# Mutating a nanobody against a dynein light chain

Target, dynein light chain from Oligohymenophorea: MENKDDRNKISVKGLDMTTDMEADAYEIALKALDRFSIEKDMAQYIKNEFDRLHEKYWHCIVGKQFGSSVTHDSKHYIYFYIGEMSFLLYRFG

Starting nanobody, numbered sequentially along the chain: QVQLVESGGGLAKPGGSLRLSCVATGTDIWMRLKGWYRQAPGKDRELVAEILRPEYINYADSVKGRFTISRDDAKNAVYLQMSDLKSEDTAVYYCNIFEFTRGGGEVERETYWGQGTRVTVSS

Predicted structure:
């Protein structure tokens, strides 16, 4: 439990986001991983926090294996891994 | 180089108050999750309070309603106002921040700690 390599290892696969939002995405996703075991609950938590912090409407998908194709507002998209868990977070609408 | 310097600890009576300060150099705290942790003798370090943005603040259940975290961006500082102190609050209090560093497609989360400030609550 003291080795946090997977939890501190973030791999970014797609990015169109300001630096402040990017940092928020990582911290809130880490919190979601700490608080929840079900991917849907993680996604709901992250989406709700981003709606509250960064203007609606955000969408979030969390899972270990998925493909995606989405339209997003400029500067409101990130796709990243923490360990084996993948996070897609974007705003559209 | 990131440095965090805590101050404001000391001796307090039960029911008393103390205000802890943490001043950062080498980075702006604005962009970071920042917080206060404490470690009592013989126990693991535990989160007391954390703040990311004005609307993102979390407290440990044991301090809710008694402690308040705040920040001052102009002074690059984070504060912990402690009220209604109890003997259970006796600990060394540490300020921390998390910082993200990108290299290529990899991002690493780093933690910076201050040296700590001691709070003792006794009659």
């Amino acid at each position: 439990m003291e080795n946090k390599d997977d939890r501190n290892k973030i791999s970014v696969k797609g990015l169109d986001m300001t630096t402040d939002m990017e940092a928020d995405a990582y911290e809130i996703a880490l919190k979601a991983l700490d608080r929840f075991s079900i991917e849907k609950d993680m996604a709901q938590y992250i989406k709700n926090e981003f709606d509250r912090l960064h203007e609606k409407y955000w969408h979030c998908i969390v899972g270990k294996q998925f493909g995606s194709s989405v339209t997003h507002d400029s500067k409101h998209y990130i796709y990243f891994y923490i360990g084996e868990m993948s996070f897609l977070l974007y705003r559209f609408g | 180089q990131v440095q965090l310097v805590e101050s404001g600890g000391g001796l307090a009576k039960p029911g008393g108050s103390l205000r802890l300060s943490c001043v950062a150099t080498g980075t702006d705290i604005w962009m970071r999750l920042k917080g206060w942790y404490r470690q009592a003798p013989g126990k693991d370090r535990e989160l007391v309070a954390e703040i990311l943005r004005p609307e993102y603040i979390n407290y440990a259940d044991s301090v809710k309603g008694r402690f308040t975290i705040s920040r001052d961006d102009a002074k690059n500082a984070v504060y912990l106002q402690m009220s209604d102190l109890k003997s259970e609050d006796t600990a060394v209090y540490y300020c921390n921040i998390f910082e993200f560093t990108r290299g290529g497609g990899e991002v690493e989360r780093e933690t910076y700690w201050g040296q700590g400030t001691r709070v003792t609550v006794s009659s």

All structures and binding effects here are model predictions and may differ from what experiments would show.

## Trial 1: L33P/R53A/E110R

L33P/R53A/E110R was predicted to reduce affinity sharply compared with the template, the best design so far and here the starting nanobody. In CDR1, L33 had packed against target E27, and in CDR2, R53 had formed a salt bridge with target D24. E110 in CDR3 had no stable partner. The variant could not be placed confidently, leaving the cause unresolved.

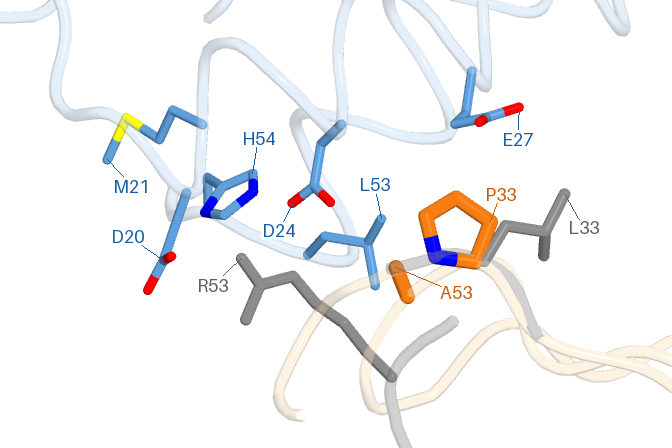
R53A and L33P overlaid on the earlier pose near target D24 and E27, with old side chains gray, new ones orange and target residues blue. Here and below, any dashes link polar atoms that lie close in one sampled model; a bond that most other predictions lack is treated as absent in the text.

## Trial 2: E55D/Y56L/E106D

Introduced into the template, E55D/Y56L/E106D produced a predicted loss in binding. In CDR2, E55 had made a backbone hydrogen bond to target R52, while Y56 lay against target I28 and L53 and hydrogen-bonded to target Y45. E106 only grazed the target. No reliable pose emerged, but losing tyrosine's ring and hydroxyl was a plausible cost.

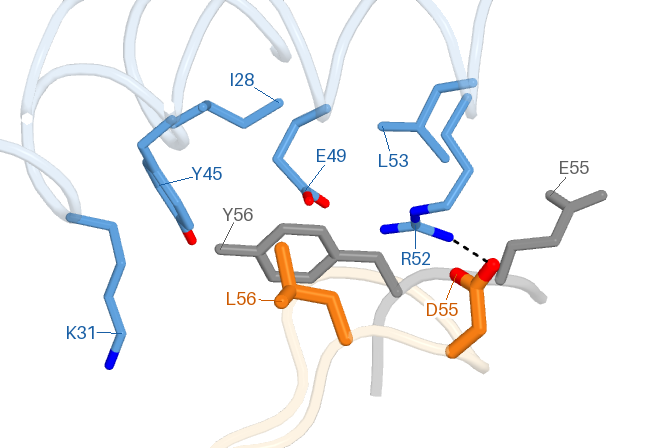
Y56L and E55D with target I28, Y45, R52 and L53.

## Trial 3: L52P/F100A

For L52P/F100A, the predicted binding outlook was strongly negative. F100 in CDR3 had nestled among target I10, A23, Y26 and E27, whereas L52 in CDR2 only brushed target D24. The new pose was uncertain. Alanine would leave that largely hydrophobic patch uncovered, although proline could also have distorted CDR2.

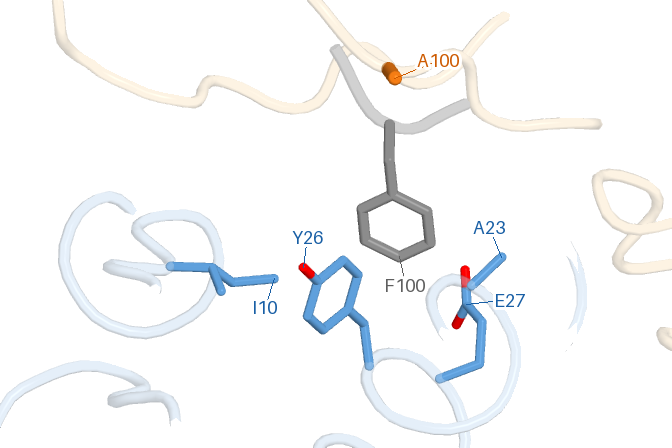
F100A overlaid on the earlier pose, with target I10, A23, Y26 and E27.

## Trial 4: F100R/E106W

Predicted binding by the F100R/E106W variant trailed far behind the template's, and no dependable pose was found. Arginine put a charge where phenylalanine had met the nonpolar surfaces of target I10, A23 and Y26, probably a poor match. The bulky tryptophan at 106 could have contributed too.

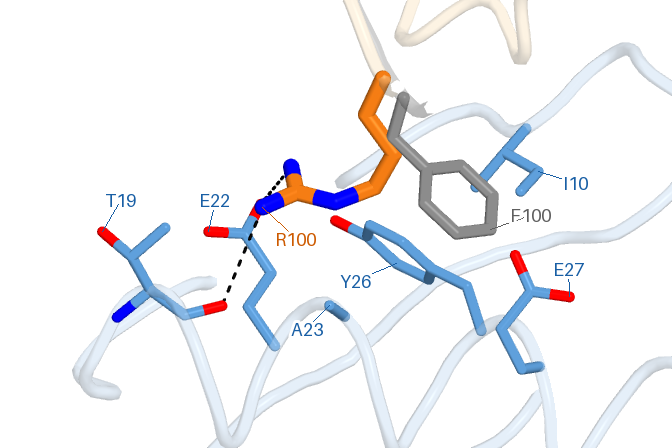
F100R with target I10, A23, Y26 and E27.

## Trial 5: P54S/F100H

With P54S/F100H, the nanobody likely ranked below the template as a binder. P54 in CDR2 had made no lasting contact. Histidine kept a ring at 100, but a smaller, more polar one, perhaps less suited to target I10 and Y26. The pose was too uncertain to test that idea.

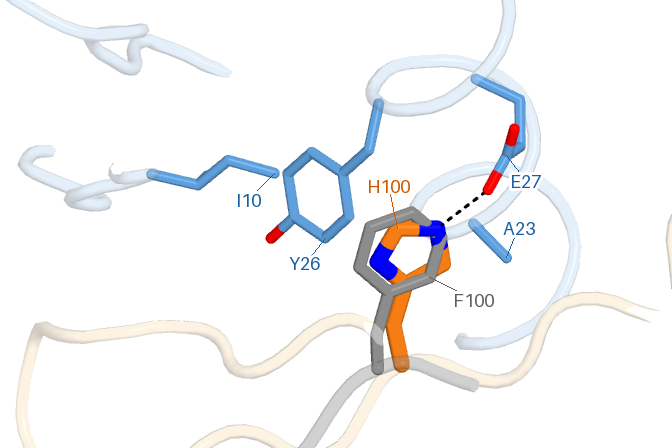
F100H with target I10, A23, Y26 and E27.

## Trial 6: F100H/R102W

In the F100H/R102W variant, the modelled hold on the target was much weaker, with no trustworthy pose. R102 in CDR3 had rested on target V12 and formed a salt bridge with target E22, which tryptophan cannot do. Every replacement of F100 had accompanied a loss, suggesting that it mattered, though it was never mutated alone.

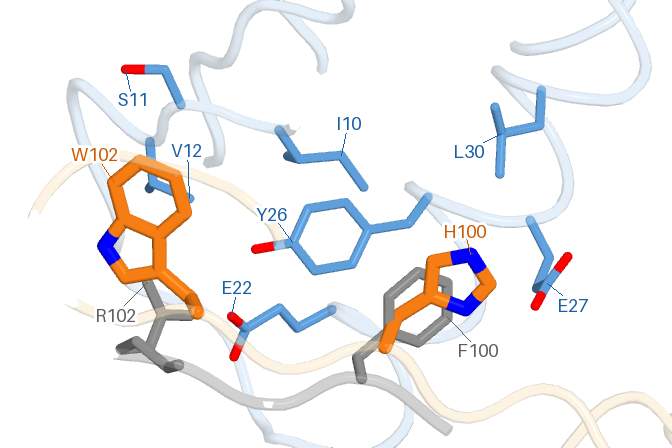
F100H and R102W overlaid on the earlier pose, with target I10, V12, E22 and Y26.

## Trial 7: E55G/E106I

E55G/E106I was predicted to enhance affinity, and the variant became the template. G55 kept the backbone hydrogen bond to target R52, which needed no side chain. Where E106 had skimmed target K9, I10 and S11, isoleucine packed against S11. Nanobody R109 also gained packing and a backbone hydrogen bond with target N8. Beta-branched residues favor extended backbones, so I106 may have helped CDR3 pair with this target strand.

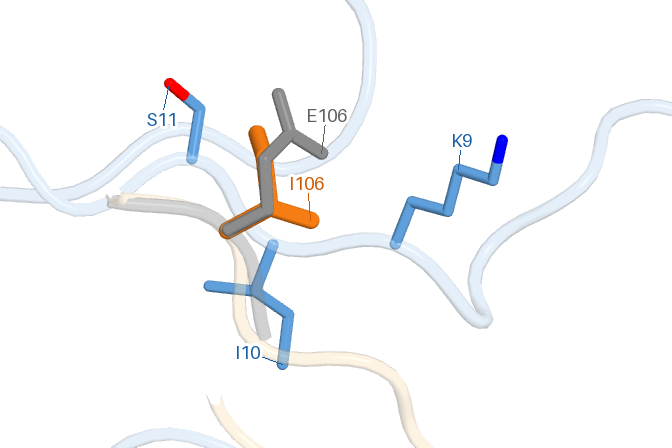
E106I with target K9, I10 and S11.

## Trial 8: R102S/G105H

Introduced into the template, R102S/G105H produced a computed loss in binding. Serine gave up the salt bridge to target E22, while H105 retained glycine's backbone hydrogen bond with target V12. Nanobody F98 gained contact with target E27. The missing charge pair was the most visible explanation, though histidine may have carried its own cost.

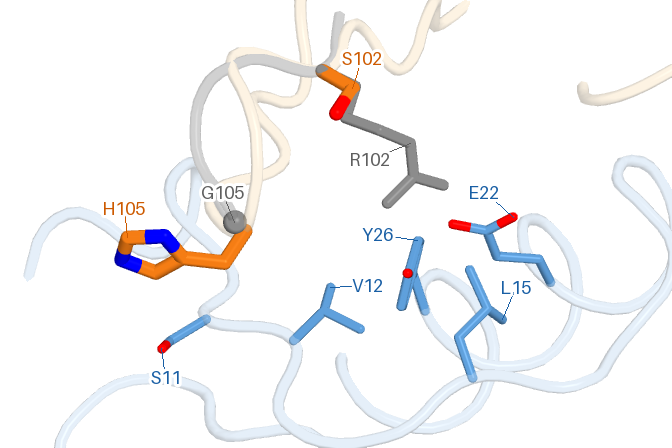
G105H and R102S with target V12 and E22.

## Trial 9: L33D/G105R

The predicted binding outlook for L33D/G105R was strongly negative. Aspartate replaced a leucine that had leaned on target E27, potentially setting like charges together. Arginine removed glycine's flexibility where CDR3 had bonded to the backbone of target V12. Without a credible pose, both explanations stayed tentative.

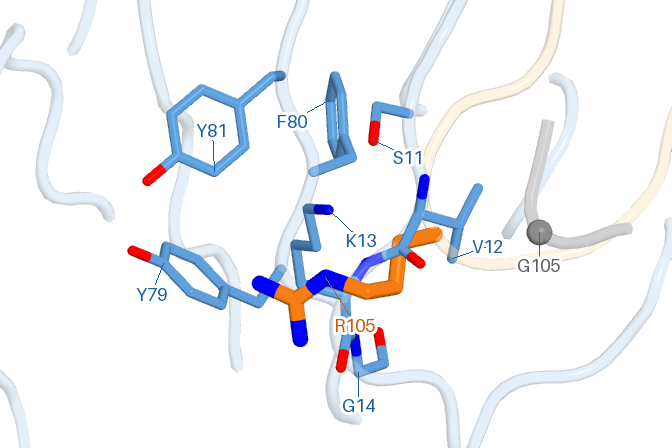
G105R overlaid on the earlier pose, with target S11, V12 and K13.

## Trial 10: L52R/G105E/V107T

Modelled binding by the L52R/G105E/V107T variant fell short of the template's. Nanobody R52 and E105 gained salt bridges with target D24 and K13, respectively. However, T107 kept only its backbone bond to target I10, losing valine's packing against target I10, V12 and Y26. Nanobody Y56 also lost its hydrogen bond to target Y45. The new charge pairs apparently could not offset these losses, and threonine's hydroxyl probably suited the hydrophobic patch poorly.

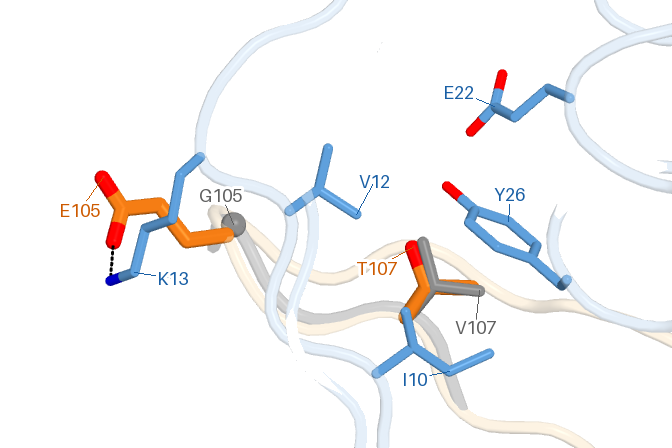
V107T and G105E with target I10, V12, K13 and Y26.

## Trial 11: P54S/E110R

With P54S/E110R, the nanobody likely ranked above the template as a binder, and both mutations were carried forward. Unlike proline, S54 touched target I28 and made a backbone hydrogen bond to target R52, as G55 lost its own. In CDR1, I29 reached target D20, and W30 reached target A23 and Y26. Removing proline may have let the loops settle differently. R110 had no stable partner, though a longer-range charge effect remained possible.

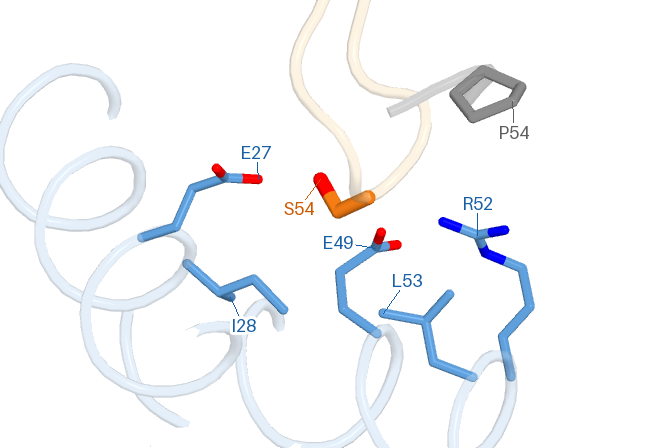
P54S with target I28 and R52, the old nanobody overlaid on the new pose.

## Trial 12: W30F/R53A/F98V

In the W30F/R53A/F98V variant, the predicted hold on the target was stronger, making it the next template. The pose shifted. F30 lost tryptophan's contacts with target T19, E22, A23 and Y26, and V98 only brushed target E27. A53 traded arginine's salt bridges with target D20 and D24 for packing on D20 and a backbone hydrogen bond to D24.

Nanobody R32 lost its salt bridges too, but S54 gained hydrogen bonds to target D24, and L33 packed against target E27. Smaller side chains may have let CDR2 fit this helix more snugly.

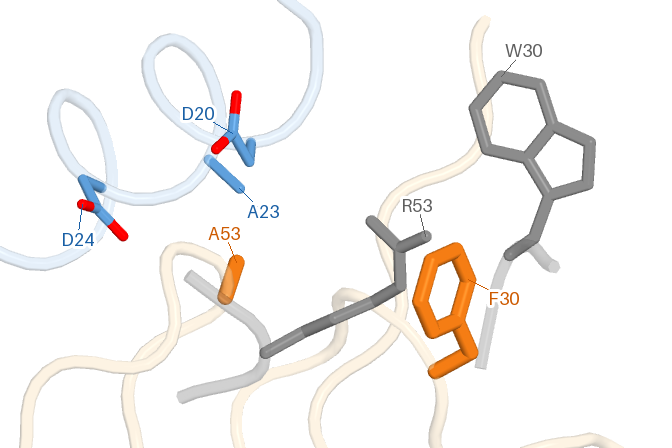
R53A and W30F with target D20, A23 and D24, the old nanobody overlaid on the new pose.

## Trial 13: D28I/L33P/I57A

D28I/L33P/I57A was predicted to enhance affinity, and all three mutations joined the template. P33 packed against target E27 as leucine had, while nanobody positions 28 and 57 still made no stable contact. The contacts did not explain the gain, though proline may have stiffened CDR1. L33P and R53A had both been in the first trial's losing variant, showing how little a combined result says about each mutation.

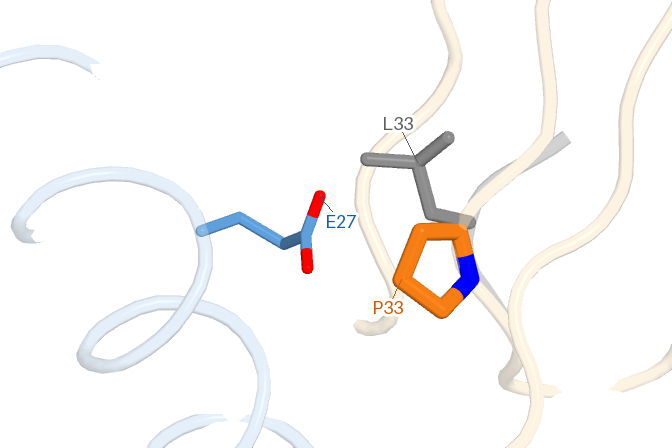
L33P with target E27.

## Trial 14: E50D/L52P/I106L

Introduced into the template, E50D/L52P/I106L produced a large predicted loss in binding. In CDR2, the shorter D50 lost the salt bridge to target K31, P52 lost leucine's packing on target D24, and S54 gave up a hydrogen bond to D24. L106 touched target K9 instead of S11. Despite new contacts elsewhere, a loosened CDR2 was a plausible cause.

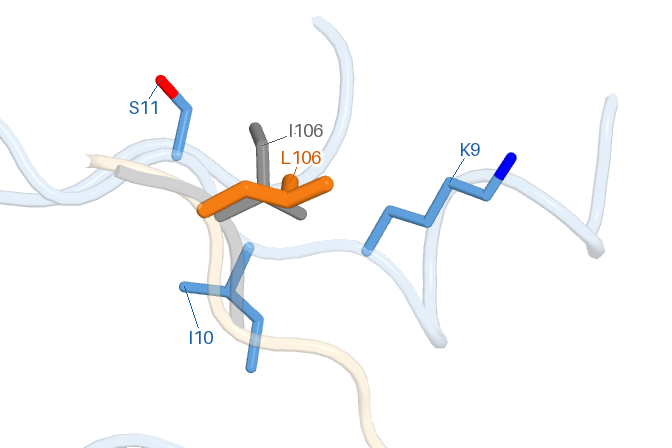
I106L with target K9, I10 and S11.

## Trial 15: G103D/E108T

For G103D/E108T, the computed binding outlook was negative. Position 103 in CDR3 had no stable contact before or after, and T108 grazed target N8 and K9 just as glutamate had. The contacts offered no explanation, although the loop may have needed glycine's flexibility to turn.

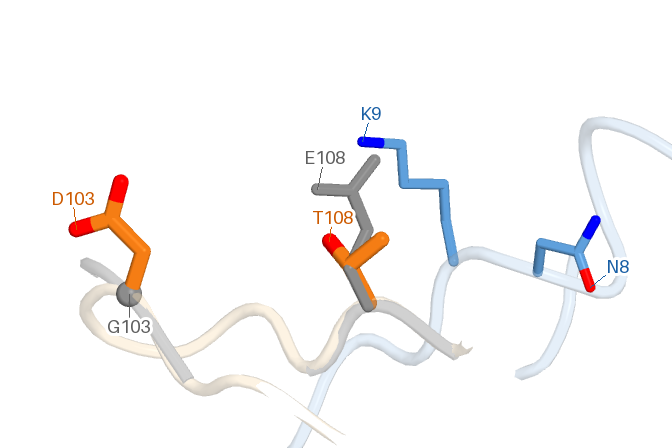
E108T and G103D with target N8 and K9.

## Trial 16: M31L/E99S

Predicted binding by the M31L/E99S variant lagged far behind the template's. In CDR1, M31 had packed against target D20, a contact the shorter, branched leucine did not keep. Nanobody L52 also came away from target D24. Position 99 in CDR3 had no stable partner either way, so lost packing along the helix seemed the likelier cause.

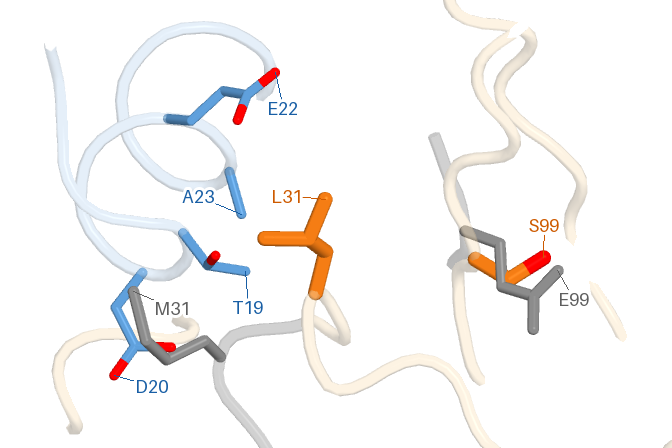
M31L and E99S with target D20 and A23, the old nanobody overlaid on the new pose.

## Trial 17: P33G/E50D/R109L

With P33G/E50D/R109L, the nanobody likely ranked far below the template as a binder. L109 kept the backbone bond to target N8 and touched target I10, but lost arginine's salt bridge with target E27 and packing on target L30. Nanobody F100 and V107 both lost contact with target I10, and G33 hardly reached target E27. D50 kept the salt bridge to target K31 this time, pointing more toward the other two mutations.

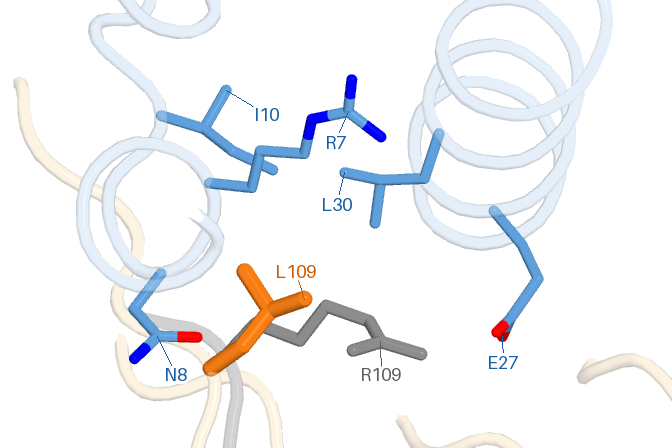
R109L with target N8, I10, E27 and L30.

## Trial 18: R32G/E99S/E108T

In the R32G/E99S/E108T variant, the modelled hold on the target was about the same, and the template was kept. G32 just brushed target A23, while positions 99 and 108 remained peripheral. Nanobody M31 left target D20, but F30 gained packing on target T19, E22 and A23, perhaps compensating. Tolerance of E99S and E108T here cast suspicion on their earlier partners, M31L and G103D.

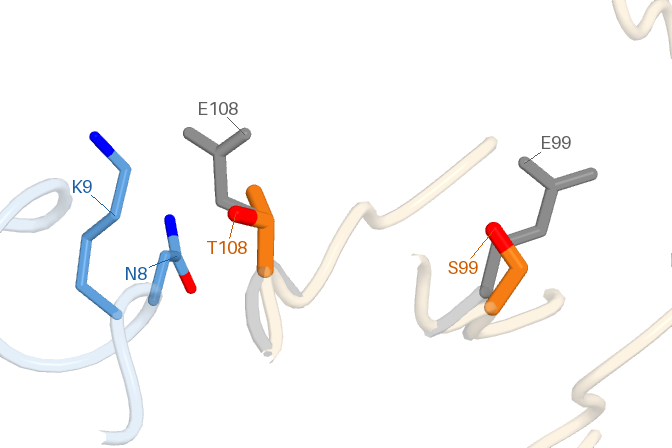
E108T and E99S with target N8 and K9.

## Trial 19: E50Q/S54G/Y56F

E50Q/S54G/Y56F was predicted to reduce affinity greatly. Q50 made a hydrogen bond to target K31 in place of the salt bridge. G54 kept only the backbone bond to target D24, and F56 still packed against target R52 and L53 but lost the hydrogen bond to R52. In CDR3, I106 and R109 also disengaged from target S11 and N8. Together, the charge and hydroxyls removed from CDR2 probably helped seat the nanobody.

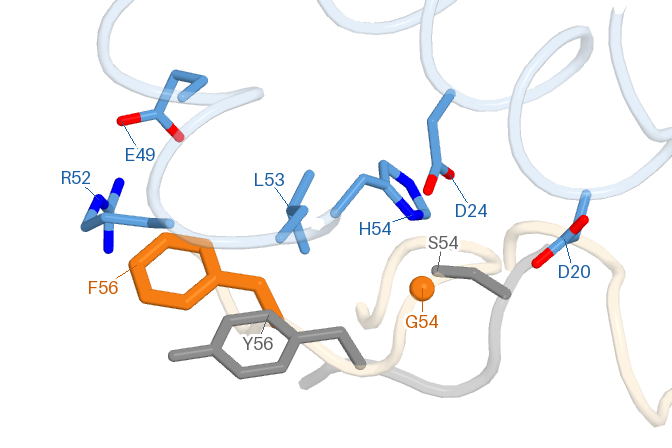
S54G and Y56F with target D20, D24, R52 and L53.

## The final design

The variant from trial 13 was the best overall. It carried D28I/W30F/L33P/R53A/P54S/E55G/I57A/F98V/E106I/E110R, had a confidently modelled interface and was predicted to bind far better than the starting nanobody.

Final sequence: QVQLVESGGGLAKPGGSLRLSCVATGTIIFMRPKGWYRQAPGKDRELVAEILASGYANYADSVKGRFTISRDDAKNAVYLQMSDLKSEDTAVYYCNIVEFTRGGGIVERRTYWGQGTRVTVSS

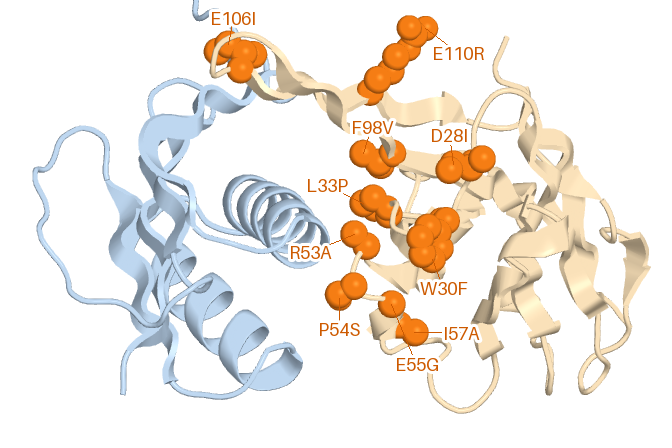
The final complex, with the target pale blue, the nanobody pale orange and side chains that differ from the start as orange spheres.

## What this target wants

The predictions favored a CDR3 that paired with the target's backbone at N8, I10 and V12, through nanobody R109, V107 and G105. They favored hydrophobic side chains alongside: F100 and V107 over the patch around target I10 and Y26, and I106 against target S11. Salt bridges flanked this core, from nanobody R102 to target E22, R109 to target E27, and E50 to target K31.

Along the target's acidic helix, close fit seemed more useful than added positive charge. The preferred nanobody had small A53 and S54 at target D20 and D24, supported by M31 and L52, with P33 against target E27. Y56 offered both a ring and a hydroxyl to target R52.

The predictions argued against small or polar replacements for F100, a polar residue at 107, proline at 52, removing the flanking charges or CDR2 hydroxyls, and replacing G103 or G105. Because every trial combined mutations, these single-position preferences remained inferences.